Scientist: The target is ribosome-binding factor A from a candidate division WOR-3 bacterium: MKNRVKRVGELLKETIAEIILKEFDNPHLGLVTITAVEMTRDLKQATIFFTCYGNENKELTAKKILNNSKGYIKERLKNKIILKYMPELKFEIDETLKKQQRIDKLLKKLKADEGNNTGE

The starting design is a 93-residue helical minibinder: SEEEEEREARKAIRKIVKVAKKNPKIKRRVLRELERAEEGGFKDFKEANRLMKFVNEMGKENGLDEEVDDVYDYLQEHPPEALLEFMLELMRQ

Predicted structure:
């Protein structure tokens, strides 16, 4: 209840994902998934993390489109949730999956090297 | 529980209304905003946001920040209709 930062962050994540899916009409955006929202404690700034299917050029294009669409997204938010503050939005590419995939490949390589000496 | 969250929000609403009714200009403005929101069945979030913006401003001037925050907490987790109808009922008494 009193963890307002977490509550508002989750509300923004769900609502922005809905806006992008159902109300955003940009043919160049591609397939975007909202993965996380990080808010400042004062609730005035929110960083929206996303992934985009495709190469890095498609990710950079999606980042530009989303950040150029902040005004539209803010107007749609006013229709869908009740907020004390409308936060400033910033869209960033979520690099977590790429980092985890690199770690997983390293762990598989280490297991393969050690498996020559031990069982599973 | 939901019942406890609604009870706390209604308690906050009672304090807000008590203060709002002491000033005729505030009372009229809050009534006007509530009646505008009622026309949309309290489902028009633009109207609810306008009402709450004024309530927040009045709350800051009258030491009601905690009560206003409790109302926002409820409205962000629950449909607004029941709480705002309750507020309107109290303002009309």
């Amino acid at each position: 209840m009193k963890n307002r930062v977490k509550r508002v962050g989750e509300l923004l994540k769900e609502t922005i994902a809905e806006i992008i899916l159902k109300e955003f009409d940009n043919p160049h955006l591609g397939l975007v998934t909202i993965t996380a929202v990080e808010m400042t404690r004062d609730l005035k700034q929110a960083t929206i993390f996303f992934t985009c299917y495709g190469n890095e050029n498609k990710e950079l294009t999606a980042k530009k489109i989303l950040n150029n669409s902040k005004g539209y997204i803010k107007e749609r938010l006013k229709n869908k949730i009740i907020l004390k503050y409308m936060p400033e939005l910033k869209f960033e590419i979520d690099e977590t999956l790429k980092k985890q995939q690199r770690i997983d490949k390293l762990l598989k390589k280490l297991k393969a090297d050690e498996g020559n000496n031990t069982g599973e | 529980s939901e019942e406890e969250e609604e009870r706390e929000a209604r308690k906050a609403i009672r304090k807000i209304v008590k203060v709002a009714k002491k000033n005729p200009k505030i009372k009229r403005r809050v009534l006007r905003e509530l009646e505008r929101a009622e026309e949309g069945g309290f489902k028009d979030f633009k109207e609810a946001n306008r009402l709450m913006k004024f309530v927040n401003e009045m709350g800051k001037e009258n030491g009601l920040d905690e009560e206003v925050d409790d109302v926002y907490d409820y409205l962000q987790e629950h449909p607004p209709e029941a709480l705002l109808e309750f507020m309107l009922e109290l303002m009309r008494q």

Where do they meet?

Colleague: The site includes the target's helical residues R4, R7, L11, E75 and K78 to K80, and its loop from I81 to Y85. It is rich in positive charge, with a hydrophobic stretch around I82. Binder helix 3 lies along target residues 78 to 83, while helix 4 reaches both the loop and the arginines. All structures here are predicted, and the binding changes are a computational model's assessment of them, not measurements.

Scientist: What happens in the first trial, with E5F in binder helix 1 and D73P in helix 4?

Colleague: Predicted affinity falls sharply. Binder D73 forms salt bridges with target R4 and R7, whereas proline only rests against target K2 and R7. Losing the charge and straining the helix could both hurt. Position 5 makes no steady target contact, but its share cannot be separated.

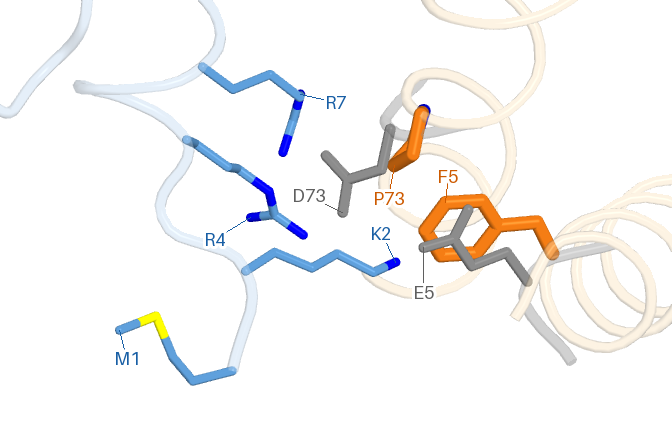
D73P and E5F are shown with old side chains in gray, new ones in orange, and target M1, K2, R4 and R7 in blue. The close-ups each come from a single predicted structure, whose polar contacts are dashed; the text goes by what most predictions agree on, which may be fewer bonds.

Scientist: And E5V with P80N, in helix 5?

Colleague: That ranks far worse than the start. Binder P80 only grazes target I82, and neither new residue holds a contact. Binder D44 and F45 even gain contacts with target N79, so the interface doesn't explain the loss. Both trials remove E5, which might matter to the binder's own fold.

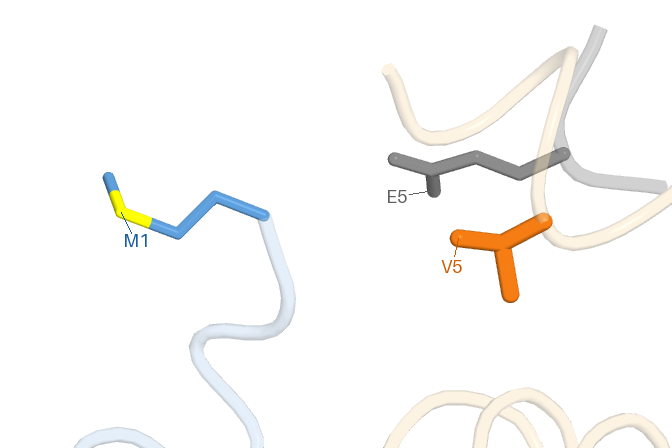
E5V is shown with target M1.

Scientist: What about F45V, in helix 3?

Colleague: Predicted affinity rises, and this becomes the template, the design that further mutations build on. Valine sits against target N79, K80 and I81, just as phenylalanine does. With the partners unchanged, a compact hydrophobic side chain may simply fit this spot more easily.

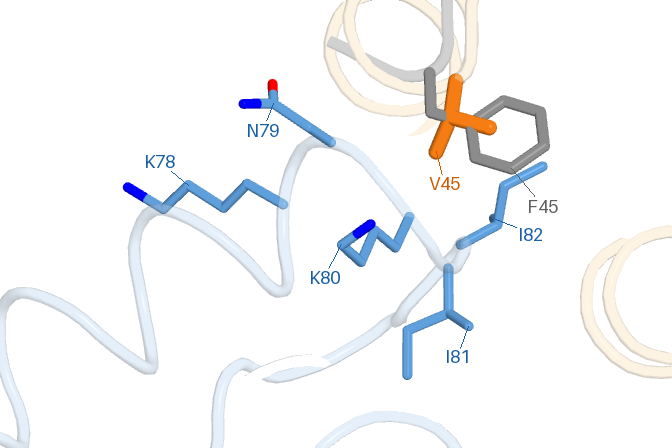
F45V is shown with target K78, N79, K80, I81 and I82.

Scientist: How does K46R do, next door?

Colleague: It ranks about the same, so the template stays. Lysine only brushes target K78 and N79, while arginine hydrogen-bonds to N79. An exposed hydrogen bond competes with water, which may be why it adds so little.

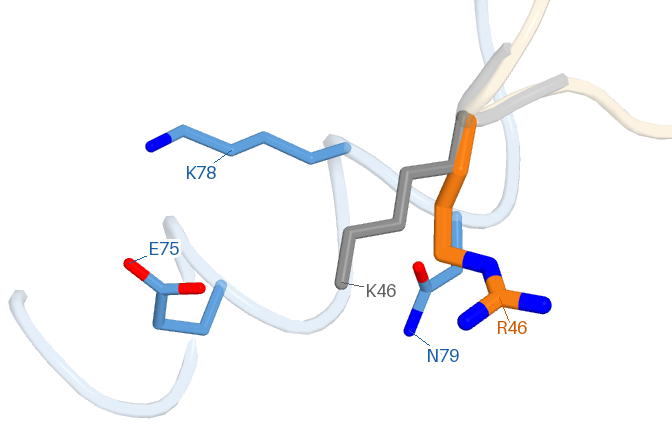
K46R is shown with target E75, K78 and N79.

Scientist: Suppose K46R comes with E77Q, in helix 4?

Colleague: Predicted affinity holds steady, and neither is kept. Binder R46 bonds to target N79 and adds a salt bridge with target E75. Binder position 77 stays against target R7 but loses its salt bridge. The effects could cancel, or both could be small.

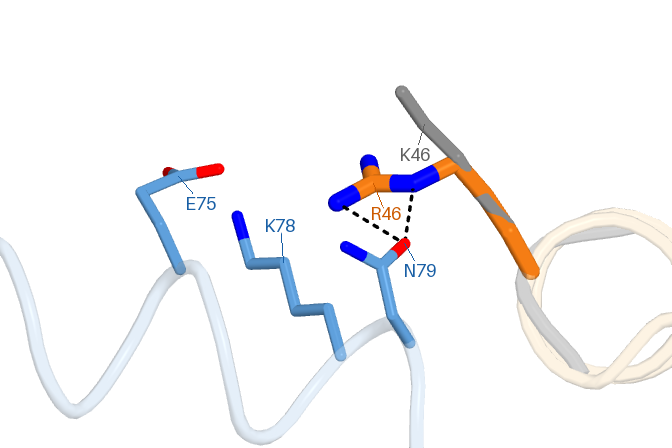
K46R is drawn beside target E75, K78 and N79.

Scientist: And K46R with Y72V, also in helix 4?

Colleague: The modelled interface improves, and both join F45V in the template. Binder R46 makes a salt bridge with target E75 and hydrogen bonds to its backbone and to N79. Binder Y72 covers target I82, L83 and K84, while valine touches only K84. Around it, binder V68 and D69 gain packing against K84, and binder N56 bonds to that lysine's backbone. Removing the ring may let these neighbours close in. Since K46R alone changes little, Y72V seems to make the difference, though it may need the arginine.

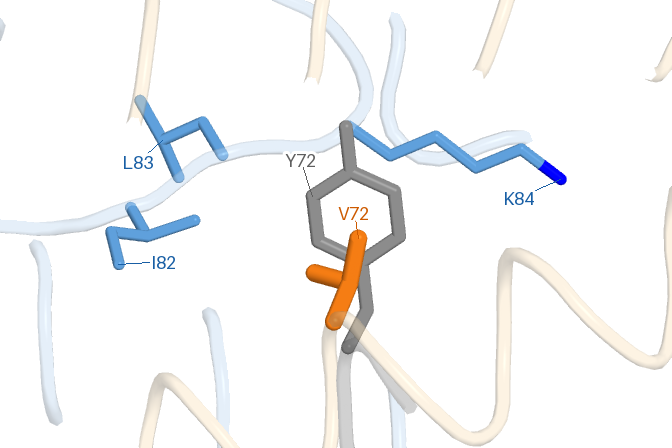
Y72V is shown with target I82, L83 and K84.

Scientist: What does Q76S do, a turn further along?

Colleague: It ranks far worse than the template. Binder Q76 lies against target L11 and I82 and hydrogen-bonds to R7 and the I82 backbone. Serine keeps only the bond to R7, probably because it is too short to span the target's helix and loop.

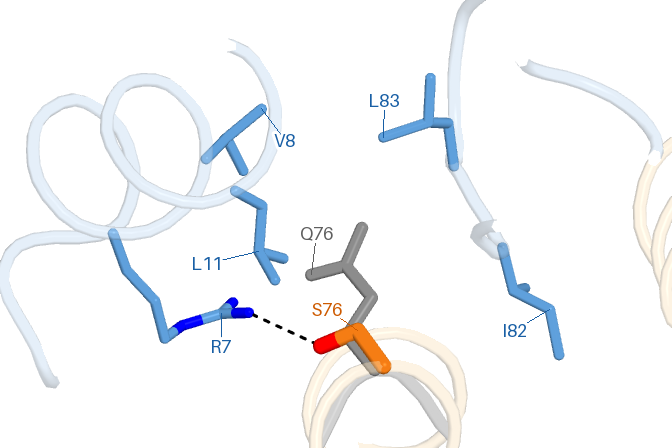
Q76S is shown with target R7, V8, L11, I82 and L83.

Scientist: How about I26V in helix 2 with E47I in helix 3?

Colleague: The ranking hardly moves, and the template stands. Neither position has a lasting contact with the target, before or after. Binder R46 comes near the like charge of target K78, at no evident net cost.

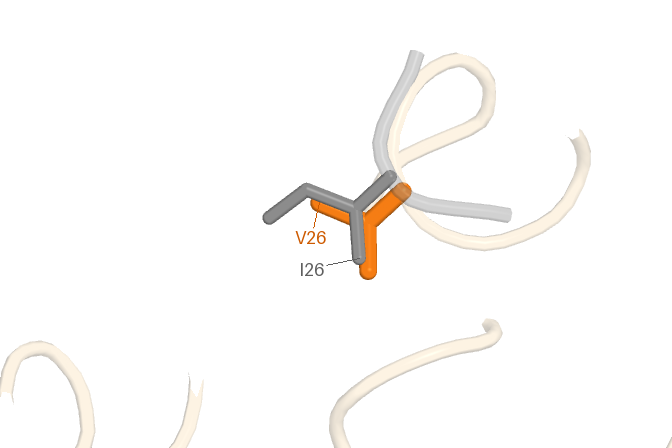
I26V is shown with no target residue close enough to draw.

Scientist: What of R50E and K60E, both in helix 3?

Colleague: Predicted affinity is essentially unchanged, so neither carries forward. Binder position 50 engages nothing on the target, and position 60 trades packing against target Y85 for a hydrogen bond to it. Making the binder more negative is apparently not enough, even against a positive site.

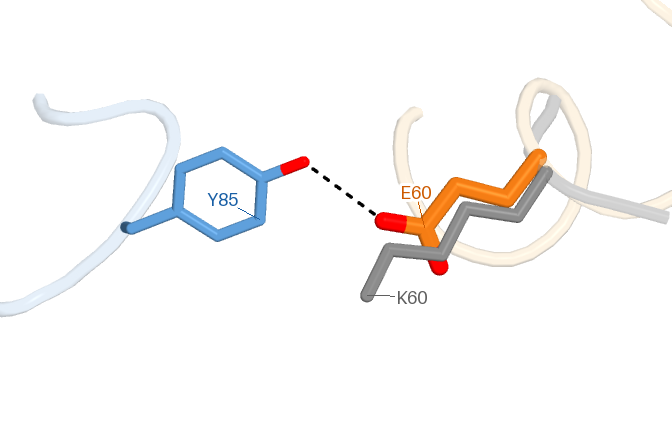
K60E is shown with target Y85.

Scientist: And M52K with K60R, in the same helix?

Colleague: The pair ranks far worse, and the binder can't be placed reliably, so the new contacts are unknown. In the template, binder M52 skims target I82 and binder K60 leans on target Y85. A new charge beside a hydrophobic patch looks more disruptive than exchanging lysine for arginine, but neither mutation is tested alone.

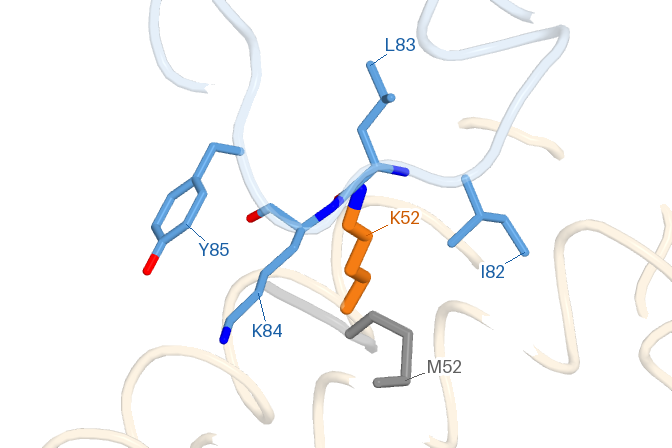
M52K is shown with the variant laid onto the template's pose, beside target I82, L83, K84 and Y85.

Scientist: What comes of M87F, in helix 5?

Colleague: It ranks level with the template and isn't adopted. Neither side chain makes steady contact with the target, so the ring presumably has nothing to add to the interface.

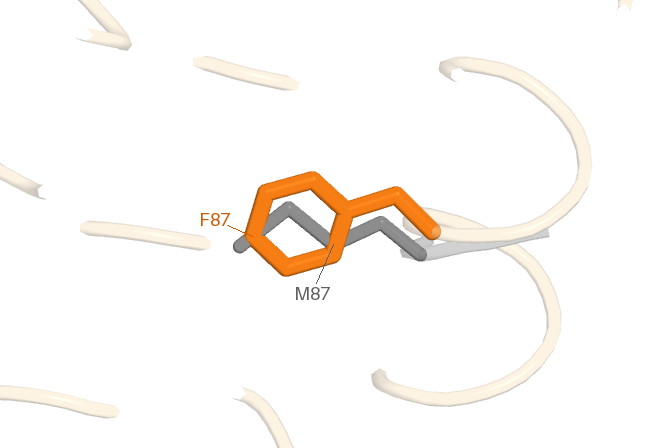
M87F is shown with no target residue near enough to draw.

Scientist: How do D65N and L75I fare, in helix 4?

Colleague: The modelled interface deteriorates. Binder D65 has a backbone hydrogen bond with target K84, which asparagine scarcely reaches. Binder position 75 meets target I82 either way, though isoleucine branches closer to the backbone and suits helices less well. Either change could be responsible.

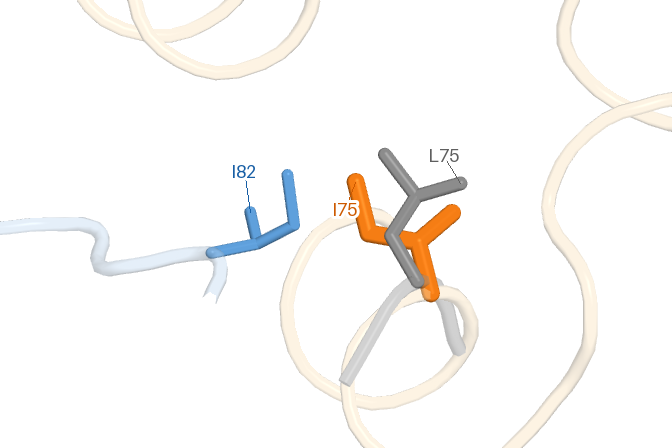
L75I is shown with target I82.

Scientist: What about N56D in helix 3 with D69N in helix 4?

Colleague: Predicted affinity falls. Binder D56 gains a salt bridge with target K84 but loses the bond to its backbone. Binder N69 still touches target R4 and hydrogen-bonds to K84, but gives up aspartate's salt bridges to both. The net charge is the same, which suggests that the placement of charges and hydrogen-bond donors matters.

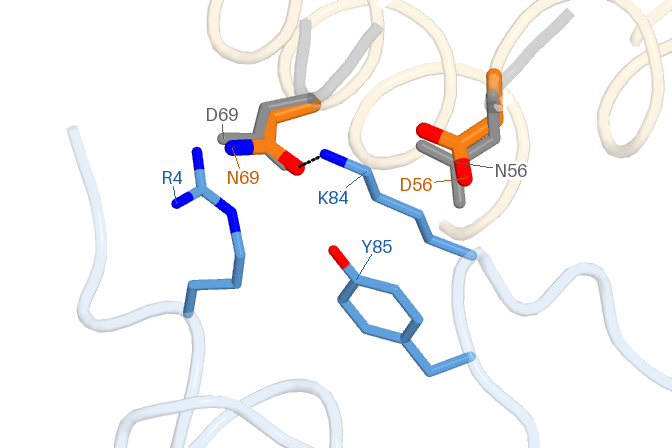
D69N and N56D are shown with target R4, K84 and Y85.

Scientist: And R46Y with N49Y, in helix 3?

Colleague: This variant ranks far worse, with no dependable binding arrangement predicted. It removes the arginine that holds target E75 and N79, and the asparagine that hydrogen-bonds to the backbone of target K78, I81 and L83. A small amide can both donate and accept hydrogen bonds in a tight space, which a bulky tyrosine is unlikely to reproduce. Still, the trial doesn't separate the two mutations.

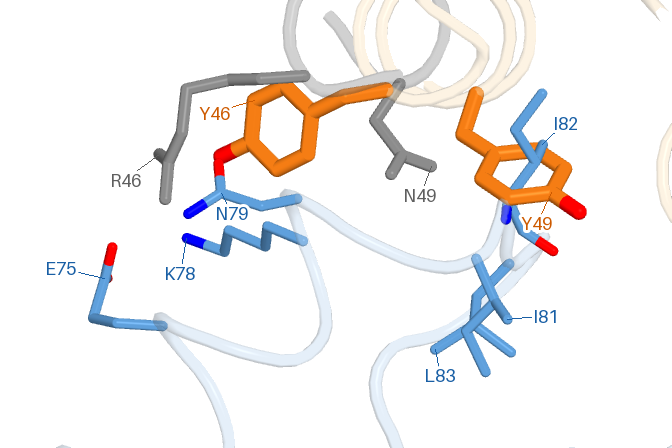
N49Y and R46Y are shown with the variant laid onto the template's pose, beside target E75, K78, N79, I81, I82 and L83.

Scientist: What happens with V45T and D69K?

Colleague: The modelled interface deteriorates greatly. Threonine keeps valine's contacts with target N79, K80 and I81, though it is more polar. Binder K69 still lies against target R4 and K84, but the salt bridges vanish and its positive charge sits near R4. Charge reversal is the likelier cause, although threonine may contribute.

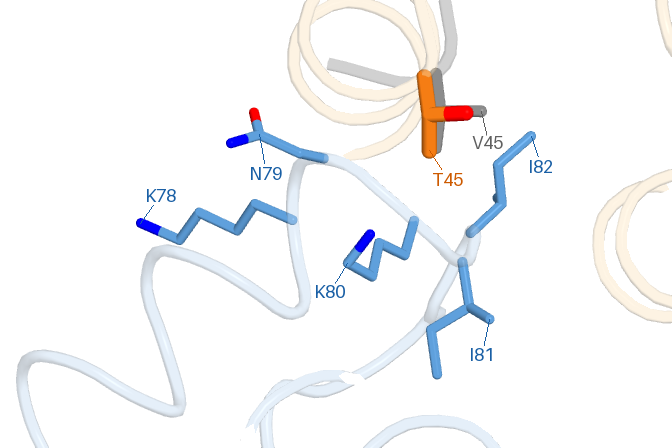
V45T is shown with target K78, N79, K80, I81 and I82.

Scientist: And E77Q by itself?

Colleague: Predicted affinity stays about where it is, and the template is retained. Glutamine remains against target R7 without the salt bridge, as in the earlier pairing with K46R. That bridge seems dispensable, perhaps because binder D73 also pairs with R7.

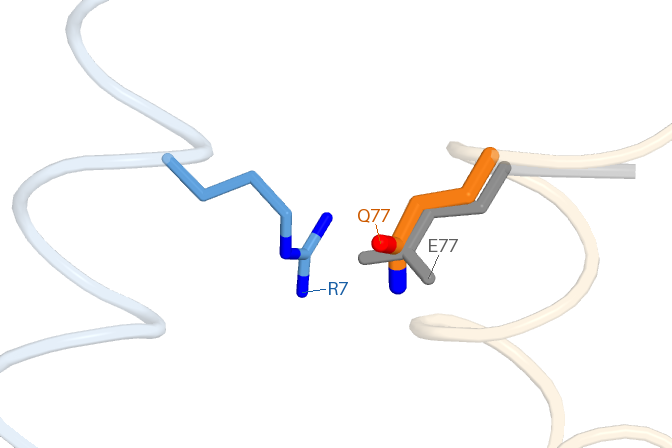
E77Q is shown with target R7.

Scientist: Which design comes out best overall?

Colleague: The template carrying F45V, K46R and Y72V, which ranks far better than the start and has a confidently predicted interface: SEEEEEREARKAIRKIVKVAKKNPKIKRRVLRELERAEEGGFKDVREANRLMKFVNEMGKENGLDEEVDDVVDYLQEHPPEALLEFMLELMRQ

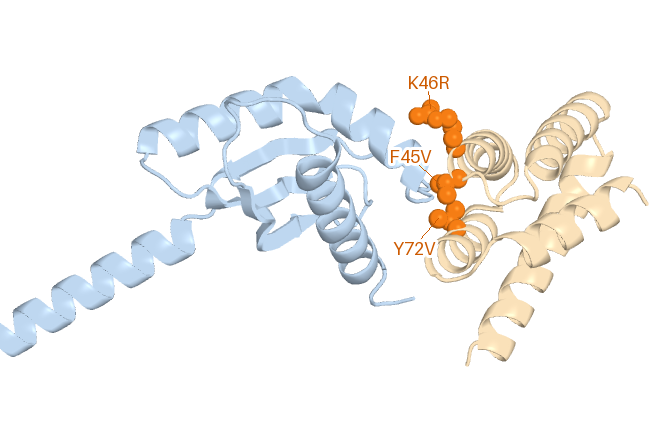
The final complex is shown with the target in pale blue, the binder in pale orange, and the side chains changed by F45V, K46R and Y72V as orange spheres.

Scientist: So what does this target want from a binder?

Colleague: The predictions favor amides that reach the backbone in and around the target's loop, at binder N49, N56 and Q76, though only Q76 is tested alone. They favor acids at binder 69 and 73, facing target R4, R7 and K84, while the charge at binder 77 is optional. Compact valines suit binder 45 and 72, the latter alongside R46, which reaches target E75 and N79. Binder L75 supplies hydrophobic contact with target I82.

They argue against shortening binder Q76 to serine. With less certainty, because these mutations come in pairs, they also disfavor proline at binder 73, a neutral or positive residue at 69, a bulky ring at 49 and a lysine at 52.